The target is the chaperone protein DnaJ from Candidatus Methanollivieraceae, or possibly a single domain of it. DnaJ proteins are known as partners of Hsp70 chaperones in protein folding. The site is a largely helical surface where charged side chains surround nonpolar ones, and the binder is a nanobody of 121 residues.

Target sequence: MGNRRYEEIEKAAKVLGLHDTATMNEIKENYRKLMIRWHPDICRENQKKCEEMVREIAHAYRIIIDYCNNYEYSFRREDLKRARSYKEYEEWWHERFGDDPIWGEGNRRKNAEG

Starting binder: QVQLQESGGGLVQAGGSLRLSCAASGRTVSDFFMGWYRQAPGKERELVATITIFGTKLYADSVRGRFTIARDNAKNTVYLQMNSLNPEDTAVYYCNADNRWIVGRDSGNYWGQGTQVTVSS

This is the structural model for those sequences.
Amino acid sequence: MGNRRYEEIEKAAKVLGLHDTATMNEIKENYRKLMIRWHPDICRENQKKCEEMVREIAHAYRIIIDYCNNYEYSFRREDLKRARSYKEYEEWWHERFGDDPIWGEGNRRKNAEG
Amino acid sequence: QVQLQESGGGLVQAGGSLRLSCAASGRTVSDFFMGWYRQAPGKERELVATITIFGTKLYADSVRGRFTIARDNAKNTVYLQMNSLNPEDTAVYYCNADNRWIVGRDSGNYWGQGTQVTVSS
Repeated sequence: MGNRRYEEIEKAAKVLGLHDTATMNEIKENYRKLMIRWHPDICRENQKKCEEMVREIAHAYRIIIDYCNNYEYSFRREDLKRARSYKEYEEWWHERFGDDPIWGEGNRRKNAEG
Repeated sequence: QVQLQESGGGLVQAGGSLRLSCAASGRTVSDFFMGWYRQAPGKERELVATITIFGTKLYADSVRGRFTIARDNAKNTVYLQMNSLNPEDTAVYYCNADNRWIVGRDSGNYWGQGTQVTVSS
């Protein structure tokens, strides 16, 4: 049971053209591009094959979205500071606004922790 | 980027059976919609069977119930078992690997050189 679920998630990621990691924005964008590419008005393959590709893409998307919807996110500051998105956001924020951090890893410093 | 090598074609009497093999190299068959197409003289190439990433099998109406597609990931090979053959199945059969659902440079639609199947009687 557990191994089958991981295999389905891995297959779904392959179908959506995702790498080892992806943001929700990347997942949605890849899904949108693929649904357009295989739309019946654009697809120049056998009609049954085109329809099946659309079904595979939609099925993959449902699997990935279910995985994401059931993932437990932490909103504790320590965990947010370690998240990759927070690190990128904090660097963006520092470029524009200085030391008013929202999220980030605890490696920044010469400061309070030192 | 993927190379496909068909084998198993030949001459067979009506009612007989053949098993086509398609060995892939360079990439794994599990990364593609794998399929078989055929082209008879004077006709356009047509889909015979495909197996999807999730393992769904799709067949042309003319071969449903007689042909079976299978994928062996360990051997990186796709098969077409053809039973109850009739003369209208005579064609060159091509292996196909298609991952054009993805975006980018790893996307492609790849073909083997084909193998002749001739059904006599």

Numbering runs sequentially along each chain and follows no antibody scheme. Every structure and binding outcome here comes from computation, not measurement.

## Round 1: Ile102 and Asn109

In the binder's CDR3, Ile102 changes to Thr and Asn109 to Asp. Ile102 grazes target Lys14, Gly17 and Leu34, and Asn109 grazes target Glu45. As modeled, the pair appears to leave binding about the same, and the starting design stays.

Thr102 makes a backbone hydrogen bond to target Arg37, while Asp109 puts a negative charge near target Glu45. A gain and a repulsion may be canceling.

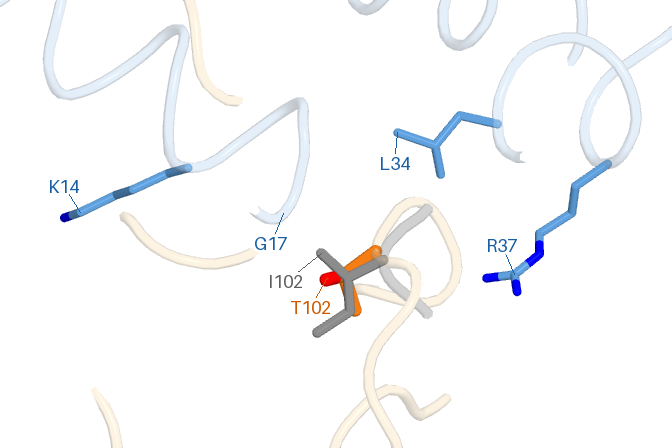
Ile102 to Thr beside target Lys14, Gly17, Leu34 and Arg37, with the old side chain gray, the new one orange and target residues blue. Only one of the repeated predictions is pictured each time, with dashes for its possible hydrogen bonds; the description keeps to bonds found in a majority of the models.

## Round 2: Phe54

Phe54 to Glu alters a CDR2 residue that nestles among target Lys11, Ala12, Val15, Glu56, His59, Ala60 and Ile63, its backbone hydrogen-bonded to that Glu56. Predicted affinity is severely compromised, and the change is dropped.

No reliable complex emerges. A carboxylate probably suits this partly nonpolar pocket poorly, especially beside a target glutamate.

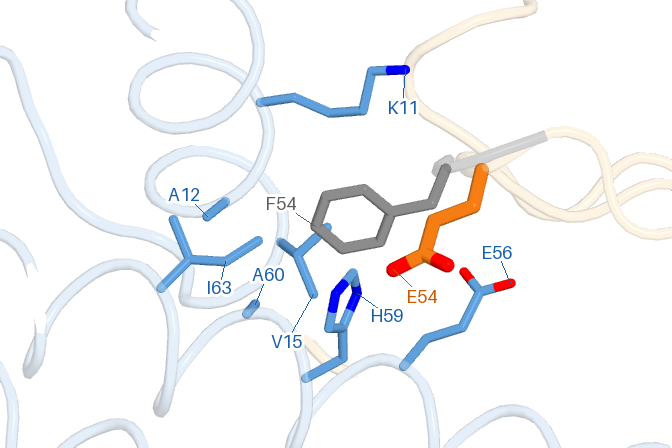
Phe54 to Glu among target Lys11, Ala12, Val15, Glu56, His59, Ala60 and Ile63.

## Round 3: Phe33 and Asp98

Consider Phe33 to Tyr in CDR1 with Asp98 to Tyr in CDR3. Phe33 rests on target Met53 and Glu56, and Asp98 forms a salt bridge with target Lys49, close to target Glu45. Relative to the starting design, predicted affinity is greatly lowered, so neither is kept.

The binder's placement becomes uncertain. Lost charge pairing or added bulk could be responsible.

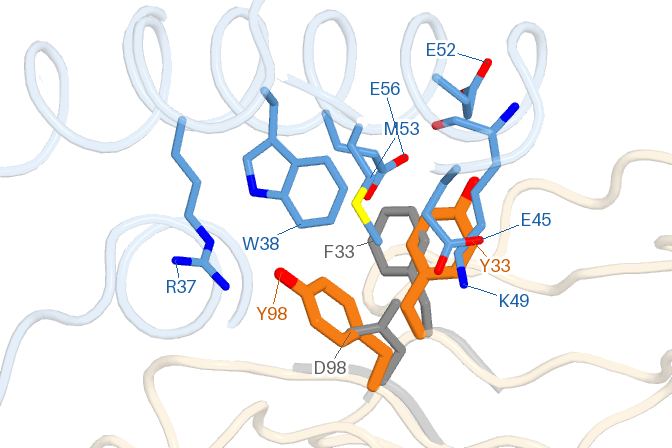
Phe33 to Tyr and Asp98 to Tyr, overlaid on the earlier pose near target Lys49, Met53 and Glu56.

## Round 4: Ile53

Ile53 to Arg replaces a CDR2 side chain lying against target Lys11 and Val15. The model expects binding to fall steeply, and Ile53 stays.

The variant cannot be placed with confidence. Arginine likely trades a snug nonpolar contact for repulsion from target Lys11 and Lys14.

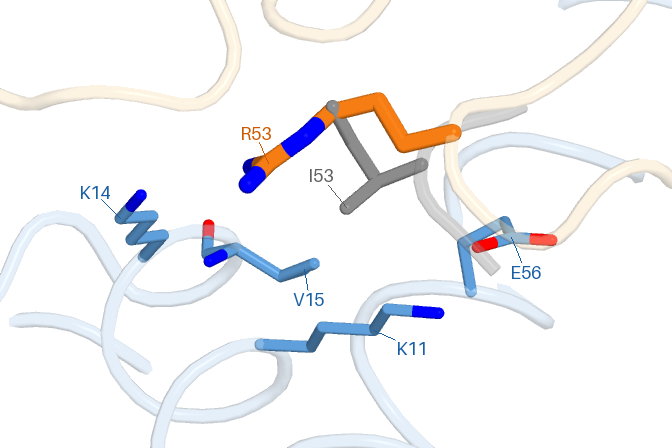
Ile53 to Arg near target Lys11, Lys14, Val15 and Glu56.

## Round 5: Phe33

Phe33 to Tyr now comes alone, adding a hydroxyl to the ring that touches target Met53 and Glu56. In the model it appears to impair binding severely, and it is discarded.

Again no dependable complex forms, so this change alone could account for round 3. There may be no room for the hydroxyl, or no partner for it once buried.

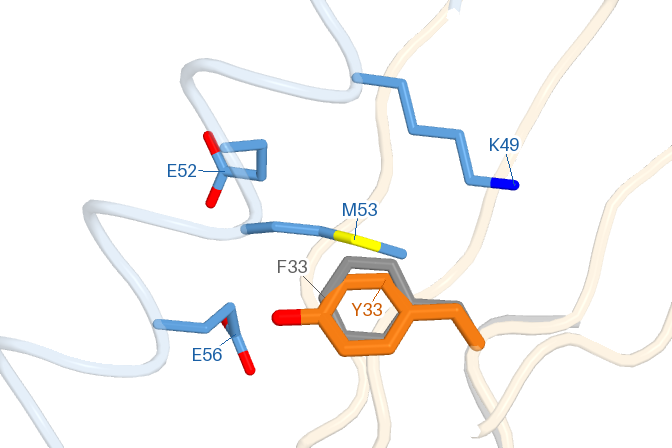
Phe33 to Tyr, overlaid on the earlier pose near target Lys49, Glu52, Met53 and Glu56.

## Round 6: Phe33, Trp101 and Asn109

The changes are Phe33 to Ala, Trp101 to Tyr and Asn109 to Asp. Phe33 covers target Met53 and Glu56, and Asn109 skims target Glu45. Trp101, in CDR3, touches target Val15 and Trp38 and hydrogen-bonds to that valine's backbone. Predicted affinity is improved, making this the best design so far.

Ala33 still reaches target Met53, Tyr101 meets target Val15 and Met53, and Asp109 has no lasting contact. The binder's Val103 newly touches target Lys33 and Leu34. Smaller side chains may let the loops settle closer, though no single change can be credited.

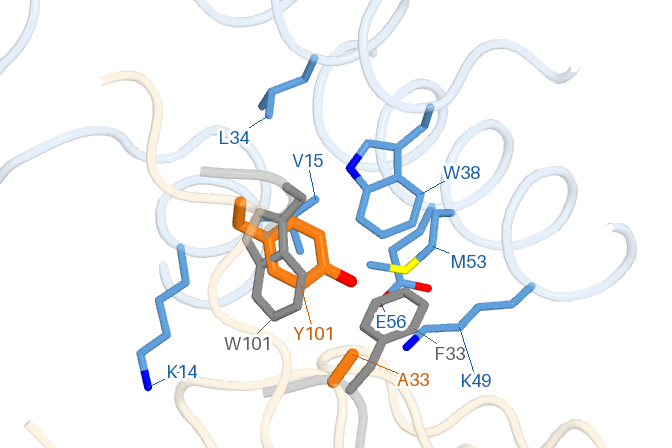
Trp101 to Tyr and Phe33 to Ala near target Val15, Trp38, Met53 and Glu56.

## Round 7: Ile53 and Leu58

Consider Ile53 to Leu and Leu58 to Ile, both in CDR2. Ile53 touches target Lys11 and Val15, with a backbone hydrogen bond to target Glu56, and Leu58 lies along target Lys48 and Lys49. Predicted affinity is neither clearly raised nor lowered, and the round 6 design stands.

Leu53 meets target Lys14 and Val15, and Ile58 shifts to target Glu52. These positions seem to tolerate a new shape with the same nonpolar chemistry.

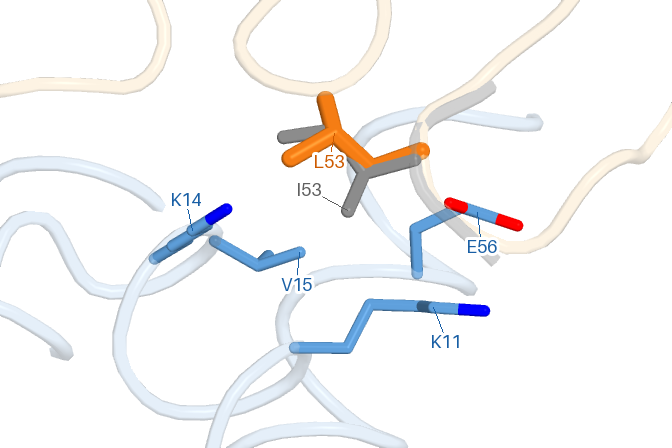
Ile53 to Leu near target Lys11, Lys14, Val15 and Glu56.

## Round 8: Thr56 and Leu58

Thr56 to Asn and Leu58 to Asp alter CDR2 where Thr56 leans on target Glu52 and Leu58 on target Lys48 and Lys49. The model expects binding to fall sharply, and both are set aside.

Asn56 only brushes target Glu56, Asp58 sits near the like charge of target Glu52, and the binder's Tyr37 loses its hold on target Glu45. Repulsion and lost packing plausibly outweigh any attraction to the lysines.

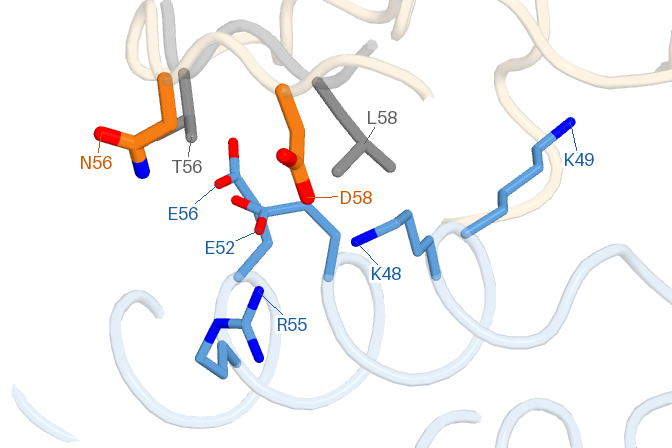
Leu58 to Asp and Thr56 to Asn near target Lys48, Lys49, Glu52 and Glu56.

## Round 9: Ser30 and Asp98

Ser30 to Arg, in CDR1, accompanies Asp98 to Trp. Ser30 lightly touches target Lys14, while Asp98 contacts target Trp38 and pairs with target Lys49. As modeled, the combination appears to impair binding heavily, and it goes no further.

No trustworthy arrangement is found. Tryptophan cannot keep the salt bridge and arginine may repel target Lys14, but their effects are not separable.

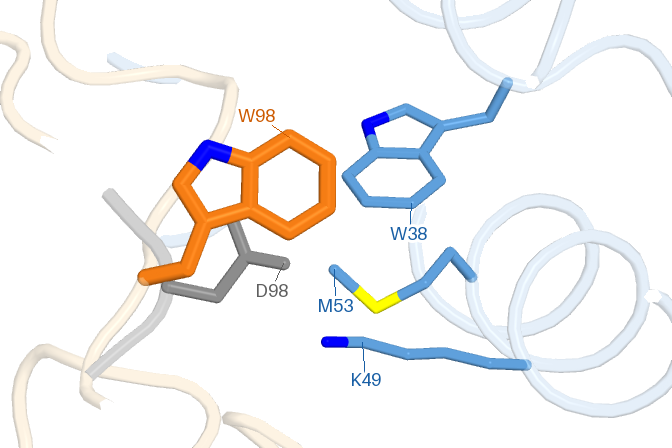
Asp98 to Trp, overlaid on the earlier pose near target Trp38, Lys49 and Met53.

## Round 10: Thr52

Thr52 to Asn replaces a CDR2 residue that both rests on and hydrogen-bonds to target Glu56. Predicted affinity is badly compromised, so Thr52 remains.

The model settles on no clear complex. Asparagine can also donate hydrogen bonds, but its reach and shape probably fit this spot less well.

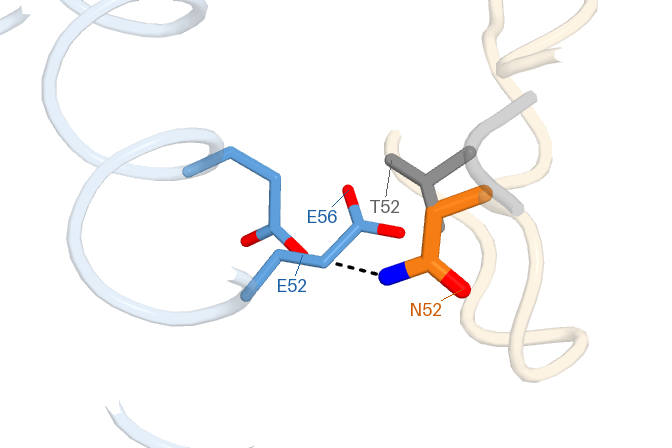
Thr52 to Asn beside target Glu52 and Glu56.

## Round 11: Asp98 and Gly104

Consider Asp98 to Trp with Gly104 to Tyr, both in CDR3. Asp98 engages target Trp38 and Lys49, and Gly104 just reaches target Arg37. Against the best design so far, predicted affinity is much lowered, and neither is adopted.

The binding geometry is unresolved. Sharing Trp98 with round 9 casts suspicion on that residue, although replacing glycine could also strain the loop.

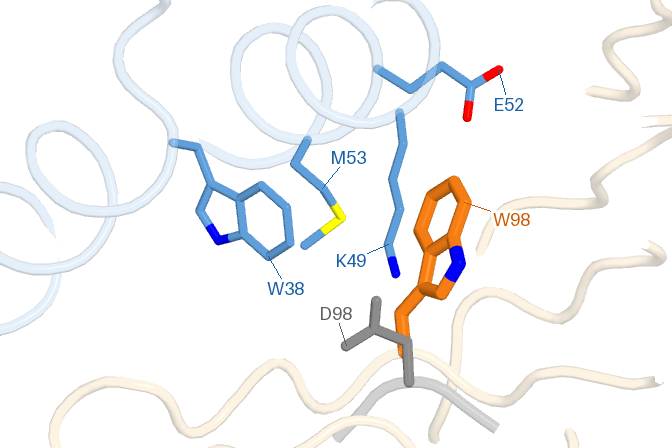
Asp98 to Trp near target Trp38, Lys49, Glu52 and Met53.

## Round 12: Thr52, Leu58 and Tyr101

The changes are Thr52 to Ser, Leu58 to Ile and Tyr101 to Trp. Thr52 hydrogen-bonds to target Glu56, Leu58 touches target Lys48 and Lys49, and Tyr101 touches target Val15 and Met53. The model expects binding to fall a long way, and all are dropped.

No convincing complex results. Ile58 and Trp101 each occur in earlier designs that dock, so Ser52 is a suspect: it keeps the hydroxyl but lacks the methyl that may position it.

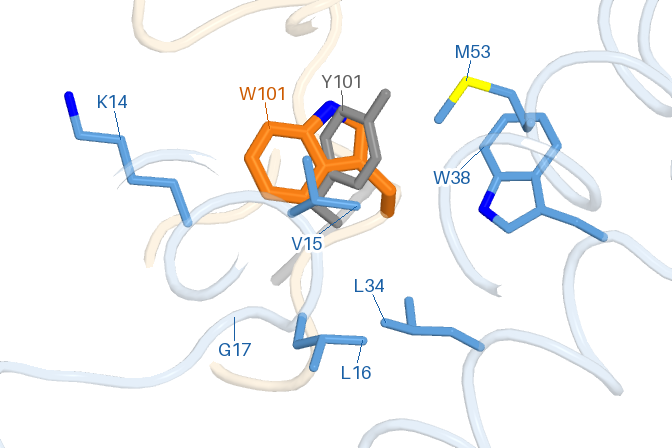
Tyr101 to Trp near target Val15, Leu34, Trp38 and Met53.

## Round 13: Thr52 and Ile102

Thr52 to Ala comes with Ile102 to Leu. Thr52 hydrogen-bonds to target Glu56, and the backbone of Ile102 to target Arg37. In the model, the pair appears to impair binding greatly, and the round 6 design is retained.

Leu102 preserves the backbone bond, while Ala52 touches target Glu56 without bonding to it. The binder's Ala33 and Tyr37 also lose contacts. The missing hydroxyl is the likelier cause, though it is not isolated.

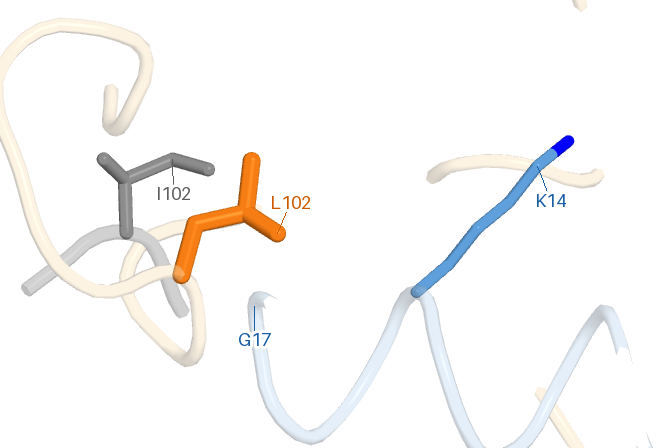
Ile102 to Leu near target Lys14 and Gly17.

## Round 14: Ile102

Ile102 to Thr returns on its own, at a residue whose backbone bonds to target Arg37. Predicted affinity is improved, and this becomes the best design so far.

Thr102 keeps that bond, and the binder's Arg100 gains a backbone hydrogen bond to target Trp38. A smaller, polar side chain may help CDR3 seat itself, though the contacts explain this only partly. The neutral result in round 1 suggests that context matters.

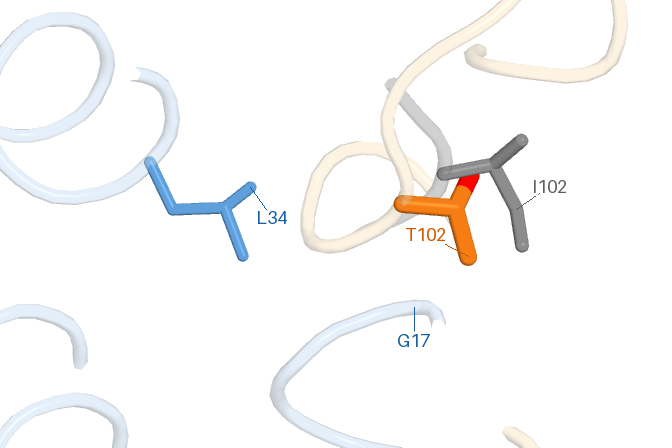
Ile102 to Thr near target Gly17 and Leu34.

## Round 15: Arg100 and Ser107

Consider Arg100 to Asn and Ser107 to Gly in CDR3. Arg100 bonds through its backbone to target Arg37 and Trp38, rests on that tryptophan, and pairs with target Glu45 near target Lys49. Ser107 hydrogen-bonds to target Arg37. Predicted affinity is steeply lowered, and both are rejected.

The variant has no well-defined placement. Asparagine offers little nonpolar surface for target Trp38, and glycine removes a hydroxyl; either could matter.

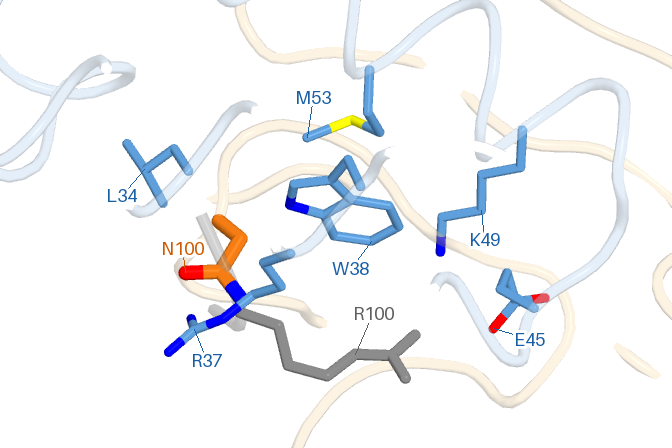
Arg100 to Asn, overlaid on the earlier pose near target Arg37, Trp38, Glu45 and Lys49.

## Round 16: Phe54 and Leu58

Phe54 to Tyr is paired with Leu58 to Glu. Phe54 fills the pocket around target Val15, Ala60 and Ile63, and Leu58 now touches target Lys49 and Glu52. The model expects binding to fall drastically, so the round 14 design stays.

No reliable complex is obtained. The pocket may not accept a hydroxyl, and an acid at binder position 58 may again repel target Glu52.

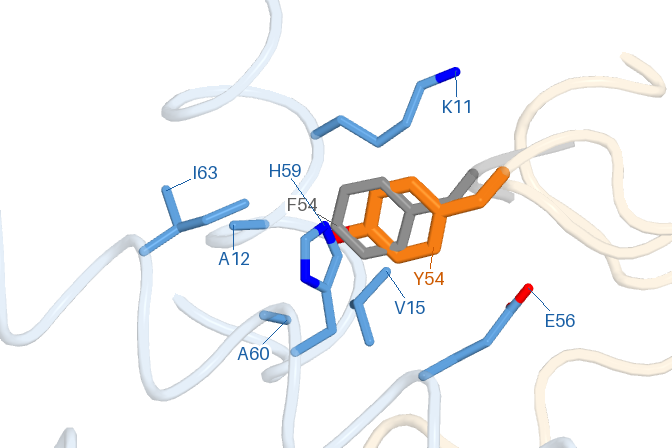
Phe54 to Tyr among target Ala12, Val15, His59, Ala60 and Ile63.

## Round 17: Ala33, Phe54 and Asp98

The changes are Ala33 to Ile, Phe54 to Gly and Asp98 to Trp. Ala33 grazes target Met53, Phe54 occupies its pocket, and Asp98 engages target Trp38 and Lys49. As modeled, they appear to impair binding severely, and none is kept.

The binder's position is left in doubt. Emptying the pocket and removing the salt bridge could each suffice, so little is learned about Ile33.

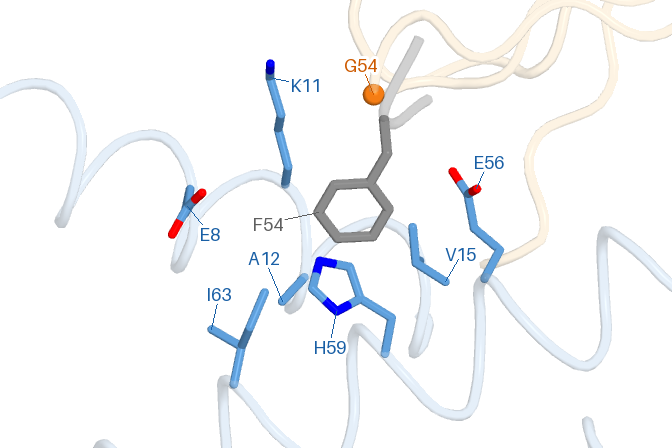
Phe54 to Gly, overlaid on the earlier pose near target Ala12, Val15, His59 and Ile63.

## Round 18: Asn99 and Arg100

Asn99 to Glu and Arg100 to Ile alter neighbors in CDR3. Asn99 has no persistent target contact, while Arg100 lies on target Trp38 and pairs with target Glu45 near target Lys49. Predicted affinity is improved, giving a new best design so far.

Ile100 retains the backbone bonds to target Arg37 and Trp38 and nestles against target Trp38 and Met53. The binder's Asp98 gains a salt bridge to target Arg37. Nonpolar packing and relief from the nearby lysine's charge may outweigh the lost ion pair. Glu99 makes no steady contact but could contribute indirectly.

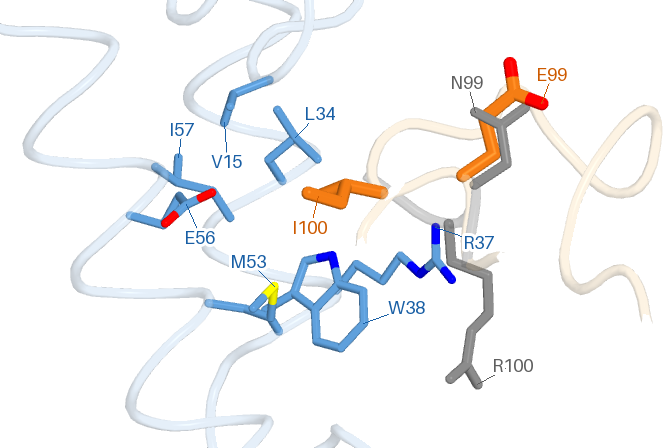
Arg100 to Ile and Asn99 to Glu near target Leu34, Arg37, Trp38 and Met53.

## Round 19: Thr52, Thr56 and Tyr101

Consider Thr52 to Phe, Thr56 to Ile and Tyr101 to Trp. Thr52 touches target Met53 and bonds to target Glu56, and Thr56 rests on target Glu52. Tyr101 now lies against target Leu16, Gly17, Asn30 and Leu34, hydrogen-bonded to that asparagine. Predicted affinity is lowered, and the changes are dropped.

Phe52 spreads onto target Lys49 and Glu52, Ile56 keeps the old contact, and Trp101 misses target Leu16. The hydrogen bonds to target Glu56 and Asn30 from these side chains vanish, and extra packing apparently does not repay them.

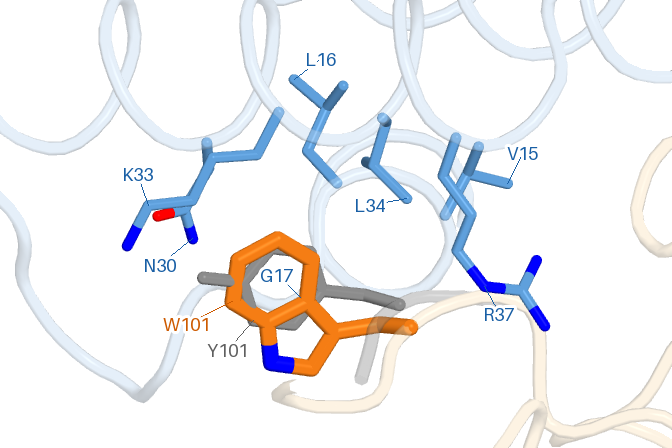
Tyr101 to Trp near target Leu16, Gly17, Asn30 and Leu34.

## The resulting design

The best design overall is that of round 18, carrying Phe33 to Ala, Asn99 to Glu, Arg100 to Ile, Trp101 to Tyr, Ile102 to Thr and Asn109 to Asp. It is predicted to bind far better than the starting design, with a confidently modeled interface.

Final binder: QVQLQESGGGLVQAGGSLRLSCAASGRTVSDFAMGWYRQAPGKERELVATITIFGTKLYADSVRGRFTIARDNAKNTVYLQMNSLNPEDTAVYYCNADEIYTVGRDSGDYWGQGTQVTVSS

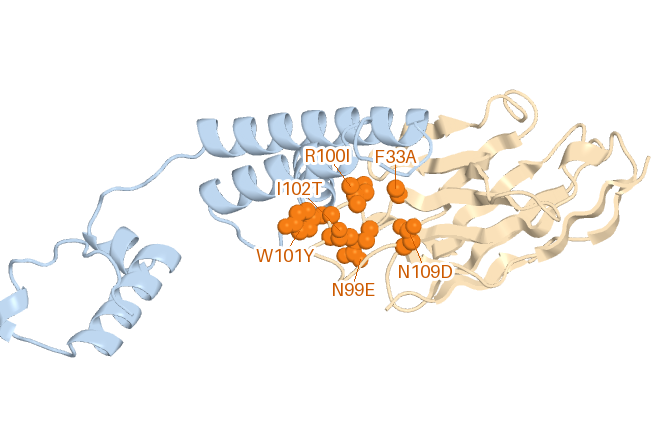
The whole final complex, with the target pale blue, the binder pale orange and side chains that differ from the start as orange spheres.

In CDR2, the predictions favor Phe54 in the pocket around target Val15, Ala60 and Ile63, Thr52 bonded to target Glu56, and aliphatic side chains at binder positions 53 and 58. In CDR3, they favor Asp98 paired with target Arg37 and Lys49, nonpolar Ile100 against target Trp38 and Met53, Tyr101 reaching target Asn30, and the small, polar Thr102. Alanine serves at binder position 33, though it, Tyr101 and Ile100 are each supported only in combination with other changes.

The predictions disfavor tyrosine at binder position 33, arginine at 53 and a charge in place of Phe54. With less certainty, they also weigh against acids at 58, aromatic rings at 98 and any substitute tried for Thr52. On this charged surface, they favor closely fitted nonpolar side chains supported by well-placed hydrogen bonds and salt bridges.